The surface of the putative septation protein SpoVG that this binder covers is made of several β-strands, the loops around them and one side of a helix. The binder is a 72-residue miniprotein with three helices.

Target sequence: MEVTDVRLRRVNTEGRMRAIASITLDGEFVVHDIRVIDGNNGLFVAMPSKRTPDGEFRDIAHPINSNHRGKIQDAVLAEYHRLGEVEVEFEEAGAS

Starting binder: SGMSFEEMYRRRLRAYAAMIREAAAQGDSEKIQDLKYSFFSWLYDAGEEDGVSEAEVDAYFDEAEAIFEALS

The predicted pose of the binder on its target:
């Protein structure tokens, strides 16, 4: 199972949630509402969950092993960093 | 039956902290990460659904992350 596309929108940087993303798996299956969150050990990716009839929450999509979690996280974070690097960092270096 | 978001958060935090402590005792770092991600996935989705402010959700995040780090 491979991540074949990532679509990501960066959100307001005042909080811990930094982006919302969708991934496409094997060119055939899309998972929406993945969140990029800024934690103490760096950014990580949170899979979507939904309230069940008993009032609890369950992930509606999640990787079932560390290899797939790593593939999803690496792909989403690579896109996040790519978009973040476009975000005016060179203007702070005094380019004019 | 009218459980507040804070009561739901506290109950879930205690359950996940216990599971993380158990996984840490067994050296299961993959399980620890899975548990943290599952908890935080819940936090942001549940907070959004229940209309909890972004600042409050982030404060819950800060508390839970510090507890989980201390356990792992």
């Amino acid at each position: 199972m491979e991540v074949t596309d990532v679509r990501l929108r960066r959100v307001n940087t005042e909080g811990r949630m930094r982006a919302i993303a969708s991934i496409t798996l094997d060119g055939e299956f899309v998972v929406h509402d993945i969140r990029v969150i800024d934690g103490n050990n760096g950014l990580f990716v949170a899979m979507p969950s939904k309230r069940t009839p008993d009032g609890e929450f369950r992930d509606i999509a999640h990787p079932i092993n560390s290899n797939h979690r790593g593939k999803i996280q690496d792909a989403v974070l690579a896109e996040y960093h790519r978009l973040g690097e476009v975000e005016v960092e060179f203007e702070e270096a005094g380019a004019s | 039956s009218g459980m507040s978001f804070e009561e739901m958060y506290r109950r879930r935090l205690r359950a996940y902290a216990a599971m993380i402590r158990e996984a840490a005792a067994q050296g299961d770092s993959e399980k620890i990460q899975d548990l943290k991600y599952s908890f935080f996935s819940w936090l942001y989705d549940a907070g959004e659904e229940d209309g909890v402010s972004e600042a409050e959700v982030d404060a819950y995040f800060d508390e839970a992350e510090a507890i989980f780090e201390a356990l792992s």

Every structure here is computed, and every change in binding is a prediction rather than a measurement. Each mutant is made from the best design so far, called the parent, and is compared with it. Mutations are always in the binder.

The starting design is the first parent, and the prediction cannot place it reliably on the target. Glu30→Arg reverses a charge in helix 2, at a residue with no assignable contacts. Relative to the parent, the mutant is predicted to bind worse. Its placement is also uncertain, so contacts offer no explanation, and it is dropped.

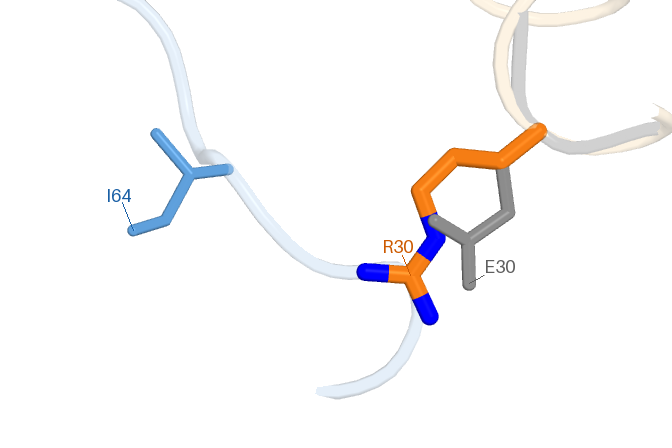
Glu30→Arg near target Ile64, with the old binder laid onto the new pose; in all close-ups the old side chain is gray, the new one orange and target residues blue. Throughout, dashed lines are the polar contacts of just the one model drawn; the text counts only contacts that most of the models share.

Glu65→Arg makes the same reversal in helix 3, again with no known partner for the old residue. When it is introduced into the parent, predicted binding declines. There is still no dependable pose to interpret, and Glu65 stays.

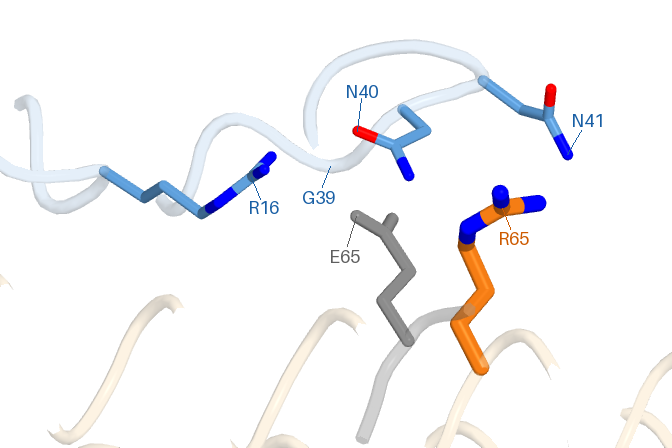
Glu65→Arg with target Arg16, Gly39, Asn40 and Asn41.

Ser41→Gly removes a small polar side chain, whose contacts are likewise unknown, from the middle of helix 2. The mutation is predicted to make the design a far better binder. The complex now has a defined pose, with Gly41 just grazing target Ala46 and Ser49. Glycine usually costs helix stability, but here the absence of a side chain probably lets the helix lie close against the target's strands. This mutant becomes the parent.

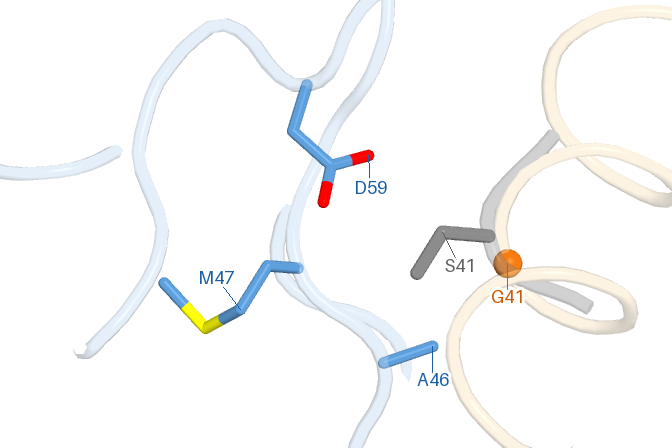
Ser41→Gly with target Ala46, Met47 and Asp59.

The next mutant is Asp34→Asn + Asp45→Asn + Val57→Ile. In helix 2, Asp34 forms a salt bridge with target Arg69, while Asp45 forms one with target Arg35 and hydrogen-bonds to target Ser49, including its backbone. Val57, in helix 3, has no lasting contact. Relative to the parent, the mutant is expected to bind far worse. Asn34 hydrogen-bonds to target Arg69 and Asn45 to target Arg35 and Ser49, but neither amide can pair charges, and Ile57 gains nothing. Binder Glu65 also loses its salt bridge to target Arg16. The lost charges are a likely cause, though no mutation is isolated. The parent stands.

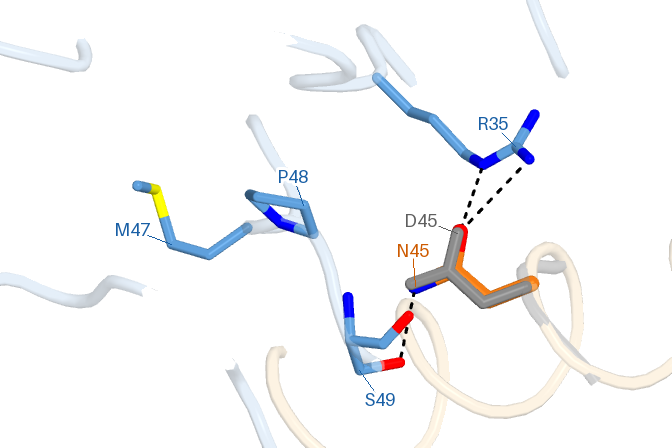
Asp45→Asn with target Arg35, Met47, Pro48 and Ser49.

Ser38→Val + Asp58→Ser + Phe61→His changes a helix 2 residue that brushes target Asp59, along with two in helix 3. There, Asp58 lies against target Arg16 and hydrogen-bonds to its backbone, and Phe61 nestles among target Arg16, Ile37, Gly39 and Phe44. When these mutations are introduced, computed binding declines. Val38 remains marginal, Ser58 only skims target Gly15 and Arg16, and His61 keeps target Arg16 and Phe44 but loses Ile37 and Gly39. Smaller side chains plausibly hold helix 3 less snugly in this patch. None is kept.

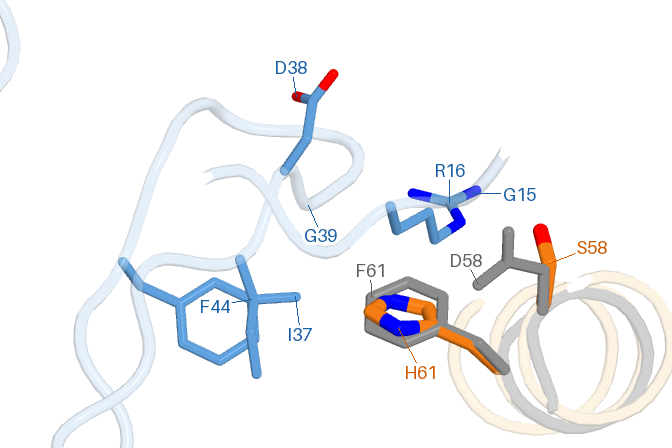
Phe61→His + Asp58→Ser with target Gly15, Arg16, Ile37, Gly39 and Phe44.

In Met8→Glu + Ile32→Val + Trp42→Leu, the old Met8 in helix 1 lightly touches target Arg51, Gly55 and Phe57. In helix 2, Ile32 makes no steady contact and Trp42 rests on target Phe57. Together the mutations make the design a better binder in the prediction. Glu8 forms a salt bridge with target Arg51, Val32 stays out of the interface, and Leu42 keeps the contact with target Phe57, which binder Asp45 now also meets. The new charge pair and the reduced bulk could each help, but their shares are unknown. All three are carried into the new parent.

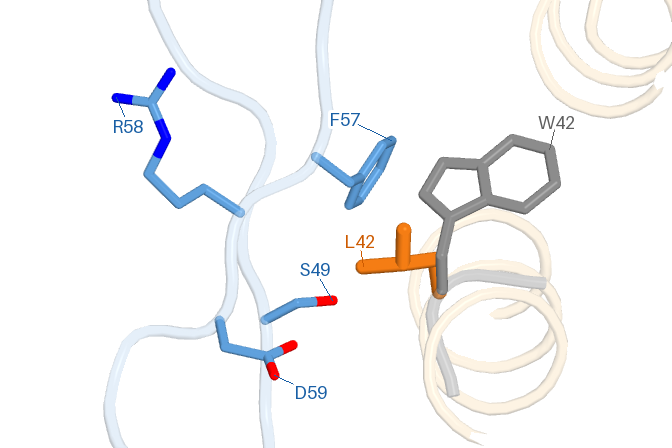
Trp42→Leu with target Ser49, Phe57, Arg58 and Asp59.

Asp45→Asn now comes alone, at the residue that pairs with target Arg35, hydrogen-bonds to Ser49 and leans on Phe57. Relative to the parent, it is predicted to bind far worse. Asn45 still hydrogen-bonds to target Arg35 and Ser49, but the salt bridge and the backbone bond are gone. Binder Tyr44, Phe61 and Glu65 lose contacts with target Arg35, Ile37 and Arg16, respectively. Since the two side chains are almost the same size, the carboxylate itself seems to anchor the wider interface. Asp45 is retained.

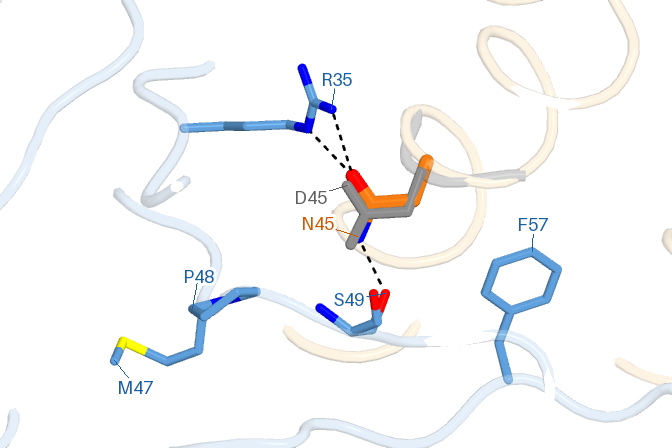
Asp45→Asn with target Arg35, Met47, Pro48, Ser49 and Phe57.

Glu30→His + Tyr44→Phe + Asp45→Ser alters that aspartate together with Glu30, which grazes target Ser66, and Tyr44, which lies across target Met17, Arg35 and Ile37. When the set is introduced, modelled binding declines sharply. His30 stays peripheral, and binder Phe44 trades target Arg35 for Arg16. Ser45 keeps a hydrogen bond to target Ser49 but has no salt bridge, and binder Glu49 lets go of target Arg51. Losing the charge at position 45 may be enough to explain this, so the value of the tyrosine hydroxyl remains open. The mutant is discarded.

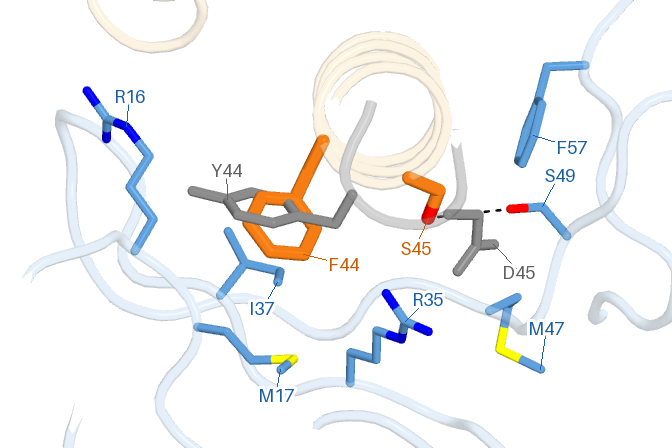
Tyr44→Phe + Asp45→Ser with target Arg16, Met17, Arg35, Ile37, Ser49 and Phe57.

Glu8→Ile puts a hydrophobic residue where helix 1 forms its salt bridge with target Arg51. The mutation is expected to make the design a poorer binder. Ile8 settles against target Phe57 instead, and this nonpolar contact apparently does not repay the lost charge pair. Glu8 stays.

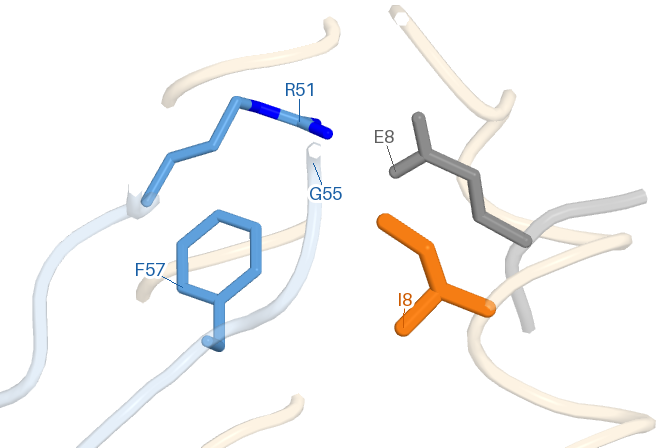
Glu8→Ile with target Arg51, Gly55 and Phe57.

Asp45→Glu + Ala46→Leu + Glu69→Ala lengthens the acid that links target Arg35 and Ser49 and enlarges its neighbour, which touches target Phe57. It also trims a helix 3 residue that hydrogen-bonds to target Asn40. Relative to the parent, the mutant is predicted to bind worse. Glu45 keeps the salt bridge but loses the bonds to target Ser49. Leu46 still meets target Phe57, Ala69 has no steady partner, and binder Asp50 loses its salt bridge to target Arg51. Reach may matter as well as charge at position 45, although the other mutations could contribute. The parent is unchanged.

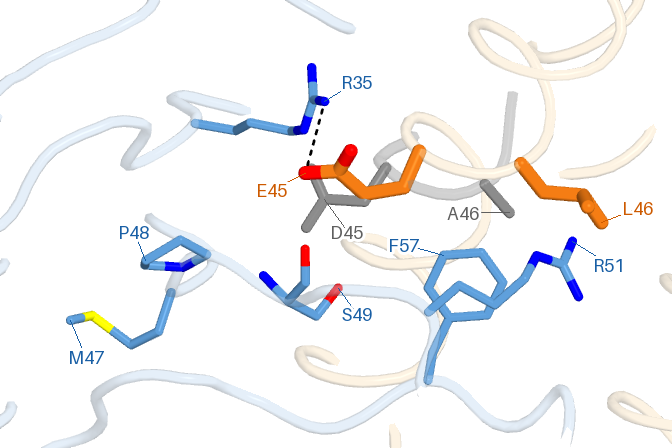
Asp45→Glu + Ala46→Leu with target Arg35, Ser49, Arg51 and Phe57.

Glu69→Asp shortens the side chain that hydrogen-bonds to target Asn40 and preserves its charge. When it is introduced, predicted binding holds about steady. Asp69 makes only glancing contact with target Asn40, which suggests that this bond near the end of the binder is worth little. The parent keeps Glu69.

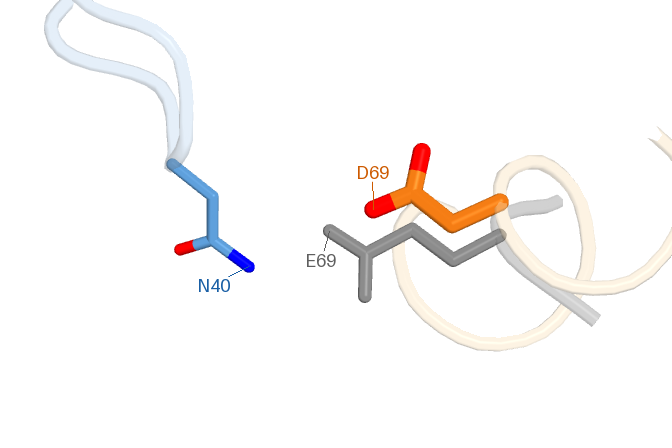
Glu69→Asp with target Asn40.

Glu30→Gln + Glu49→Phe + Asp58→Ser replaces three acids. Glu30 skims target Ser66, Glu49 in helix 2 lies along target Arg51 and forms a salt bridge with it, and Asp58 holds the backbone of target Arg16. The combination makes the design a far poorer binder in the prediction. The mutant can no longer be placed reliably, so its contacts cannot be read. Giving up polar links at both Arg51 and Arg16 of the target is a plausible cause, and the mutant is set aside.

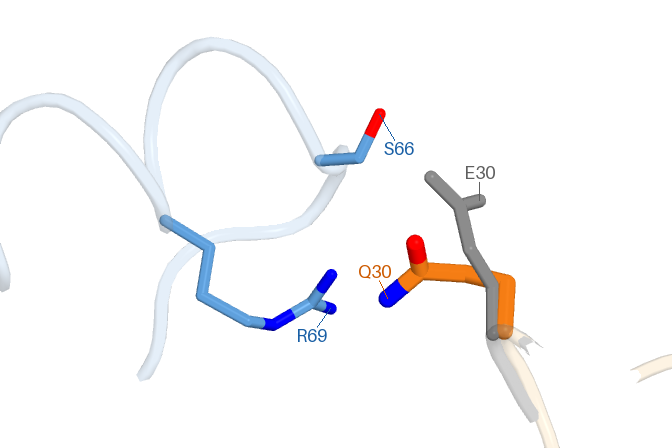
Glu30→Gln near target Ser66 and Arg69, with the mutant laid onto the parent's pose.

Ala25→Arg + Glu30→Gly + Asp45→Asn combines a helix 1 position that has no steady contact with the residue brushing target Ser66 and the partner of target Arg35 and Ser49. Relative to the parent, the mutant is expected to bind far worse. Arg25 finds no partner and Gly30 remains marginal. Asn45 makes hydrogen bonds, including one to the backbone of target Met47, but no salt bridge, and binder Tyr44 slips off target Met17 and Arg35. This resembles Asp45→Asn alone, which could account for the result. Nothing is carried forward.

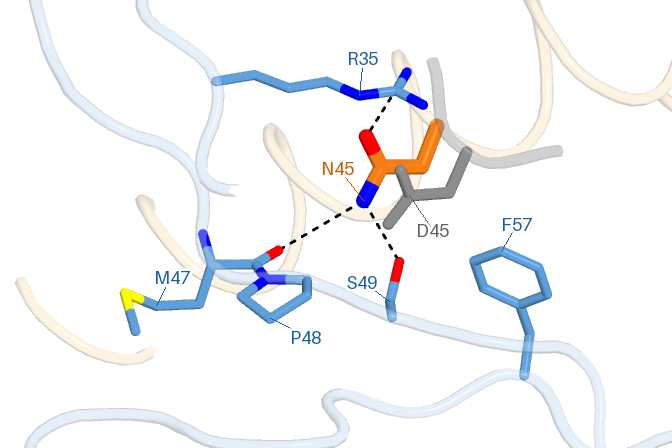
Asp45→Asn with target Arg35, Met47, Pro48, Ser49 and Phe57.

Leu42→Val shrinks the helix 2 side chain that rests on target Phe57. When it is introduced into the parent, computed binding improves. Val42 touches the same ring, so the contacts alone do not explain the gain. One possibility is that a compact hydrophobic group, next to binder Gly41, lets the helix seat more comfortably. This mutant becomes the parent.

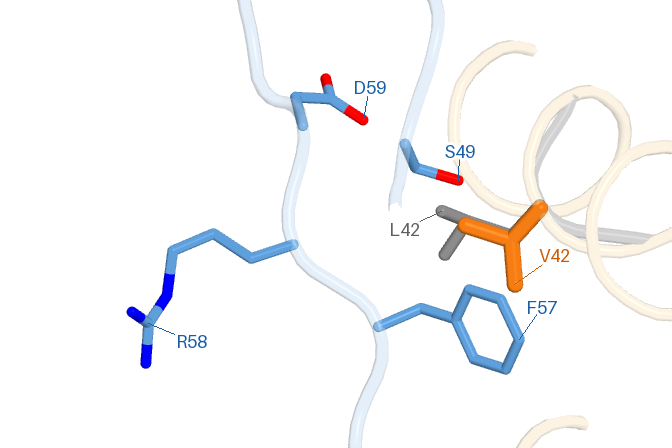
Leu42→Val with target Ser49, Phe57, Arg58 and Asp59.

Glu30→Arg + Asp34→Asn + Ser38→Asp runs along successive turns of helix 2. In this parent, Glu30 hydrogen-bonds to target Ser66, both Glu30 and Asp34 form salt bridges with target Arg69, and Ser38 brushes target Asp59. The mutations leave the design a roughly equivalent binder in the prediction. Arg30 lies against target Ser66 and Asn34 against target Arg69, with the salt bridges gone, while Asp38 sits near the like charge of target Asp59. The contacts look less favorable than the outcome, so this edge may be tolerant, or the effects may offset one another. The parent is kept.

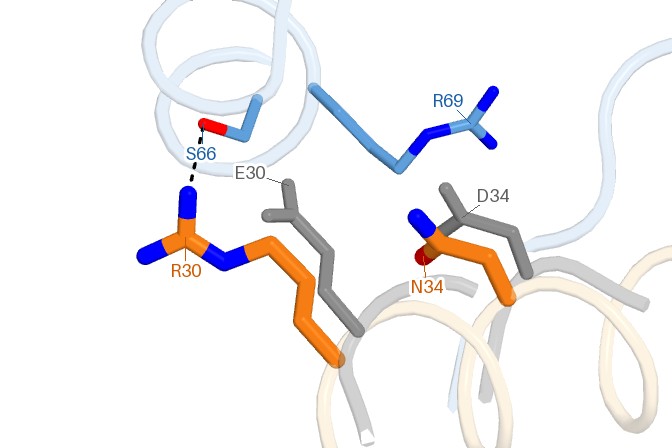
Glu30→Arg + Asp34→Asn with target Ser66 and Arg69.

Asp45→Asn is next made in the Val42 parent, where the aspartate still joins target Arg35 and Ser49. Relative to the parent, it is predicted to bind worse. Asn45 keeps the hydrogen bonds to target Ser49, backbone included, but loses target Arg35, and binder Glu49 no longer lies along target Arg51. With the serine bonds intact, the missing salt bridge is the likeliest cause. Asp45 stays.

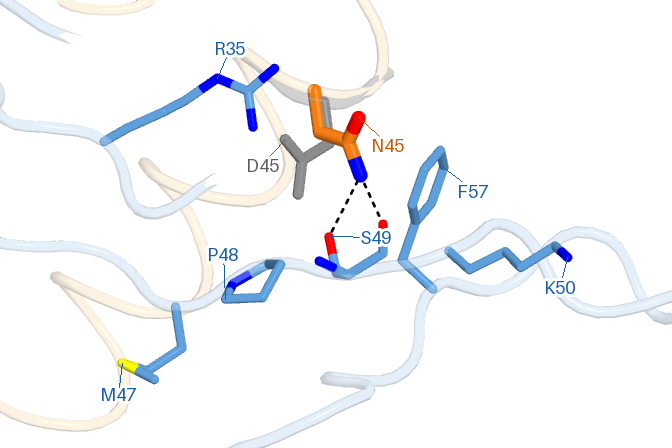
Asp45→Asn with target Arg35, Met47, Ser49, Lys50 and Phe57.

Glu30→Arg + Val42→Leu + Asp45→Asn changes the residues that meet target Ser66 and Arg69, target Phe57, and target Arg35 and Ser49, respectively. When they are introduced, modelled binding declines steeply. Arg30 retains only its contact with target Ser66, Leu42 touches target Arg58 as well as Phe57, and Asn45 lies against target Arg35 without pairing charges. Binder Asp58 also loses its bond to the backbone of target Arg16. Leu42 and Asn45 are each disfavored in single comparisons, so their costs probably combine. The mutant is dropped.

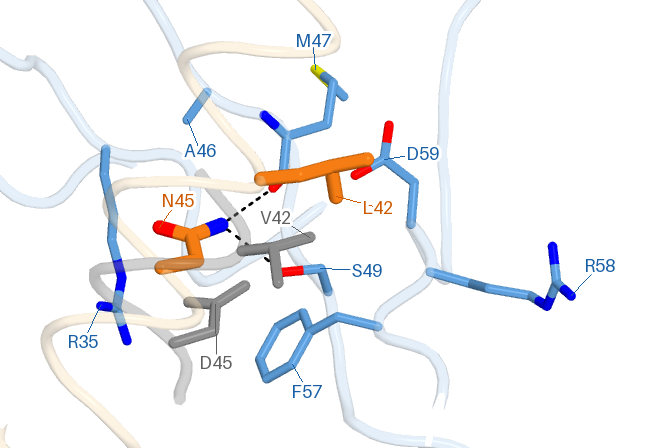
Asp45→Asn + Val42→Leu with target Arg35, Met47, Ser49, Phe57 and Arg58.

Ala25→Arg places a long, charged side chain at a helix 1 position with no lasting target contact. It is predicted to make the design an essentially equivalent binder. Arg25 has no partner on the target either, which probably explains the indifference. Ala25 is retained.

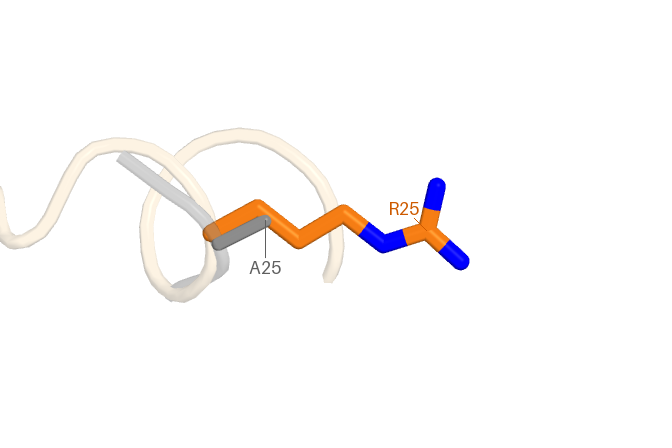
Ala25→Arg, with no target residue close enough to be drawn.

The best design overall is the Leu42→Val mutant, which differs from the start by Met8→Glu + Ile32→Val + Ser41→Gly + Trp42→Val. It has a confidently modelled interface and is predicted to bind far better than the starting design.

Final binder: SGMSFEEEYRRRLRAYAAMIREAAAQGDSEKVQDLKYSFFGVLYDAGEEDGVSEAEVDAYFDEAEAIFEALS

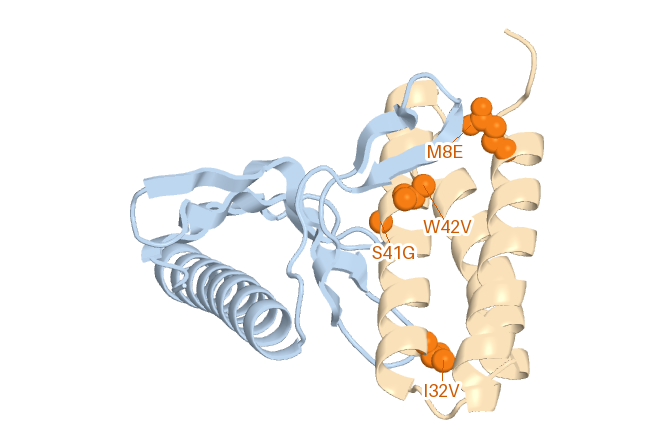
The whole final complex, with the target pale blue, the binder pale orange and the side chains that differ from the start as orange spheres.

On this target, the predictions favor a close-lying central helix with acids placed to meet the target's arginines. The clearest preferences are glycine at binder position 41, a compact valine at 42 against target Phe57, and aspartate at 45, which reaches both Arg35 and Ser49 of the target. Glutamate is favored over isoleucine at position 8, opposite target Arg51.

The modelled interface has further supports that were not tested singly in a defined pose. Binder Glu48 pairs with target Arg35, and binder Glu49 and Asp50 with target Arg51. From helix 3, Asp58, Asp62 and Glu65 engage target Arg16, with Glu65 also bonding to target Asn40. Aromatic side chains supply much of the packing: binder Tyr37, Phe40 and Phe61 meet target Phe44, and binder Tyr44 covers target Met17, Arg35 and Ile37.

Binder positions 25 and 69 tolerate the single substitutions tried, and the acids facing target Arg69 may be negotiable. The predictions argue against restoring serine at 41 or leucine at 42, against exchanging the charge at 8 for a hydrophobic group, and most consistently against neutralizing Asp45, even with an amide of nearly the same shape.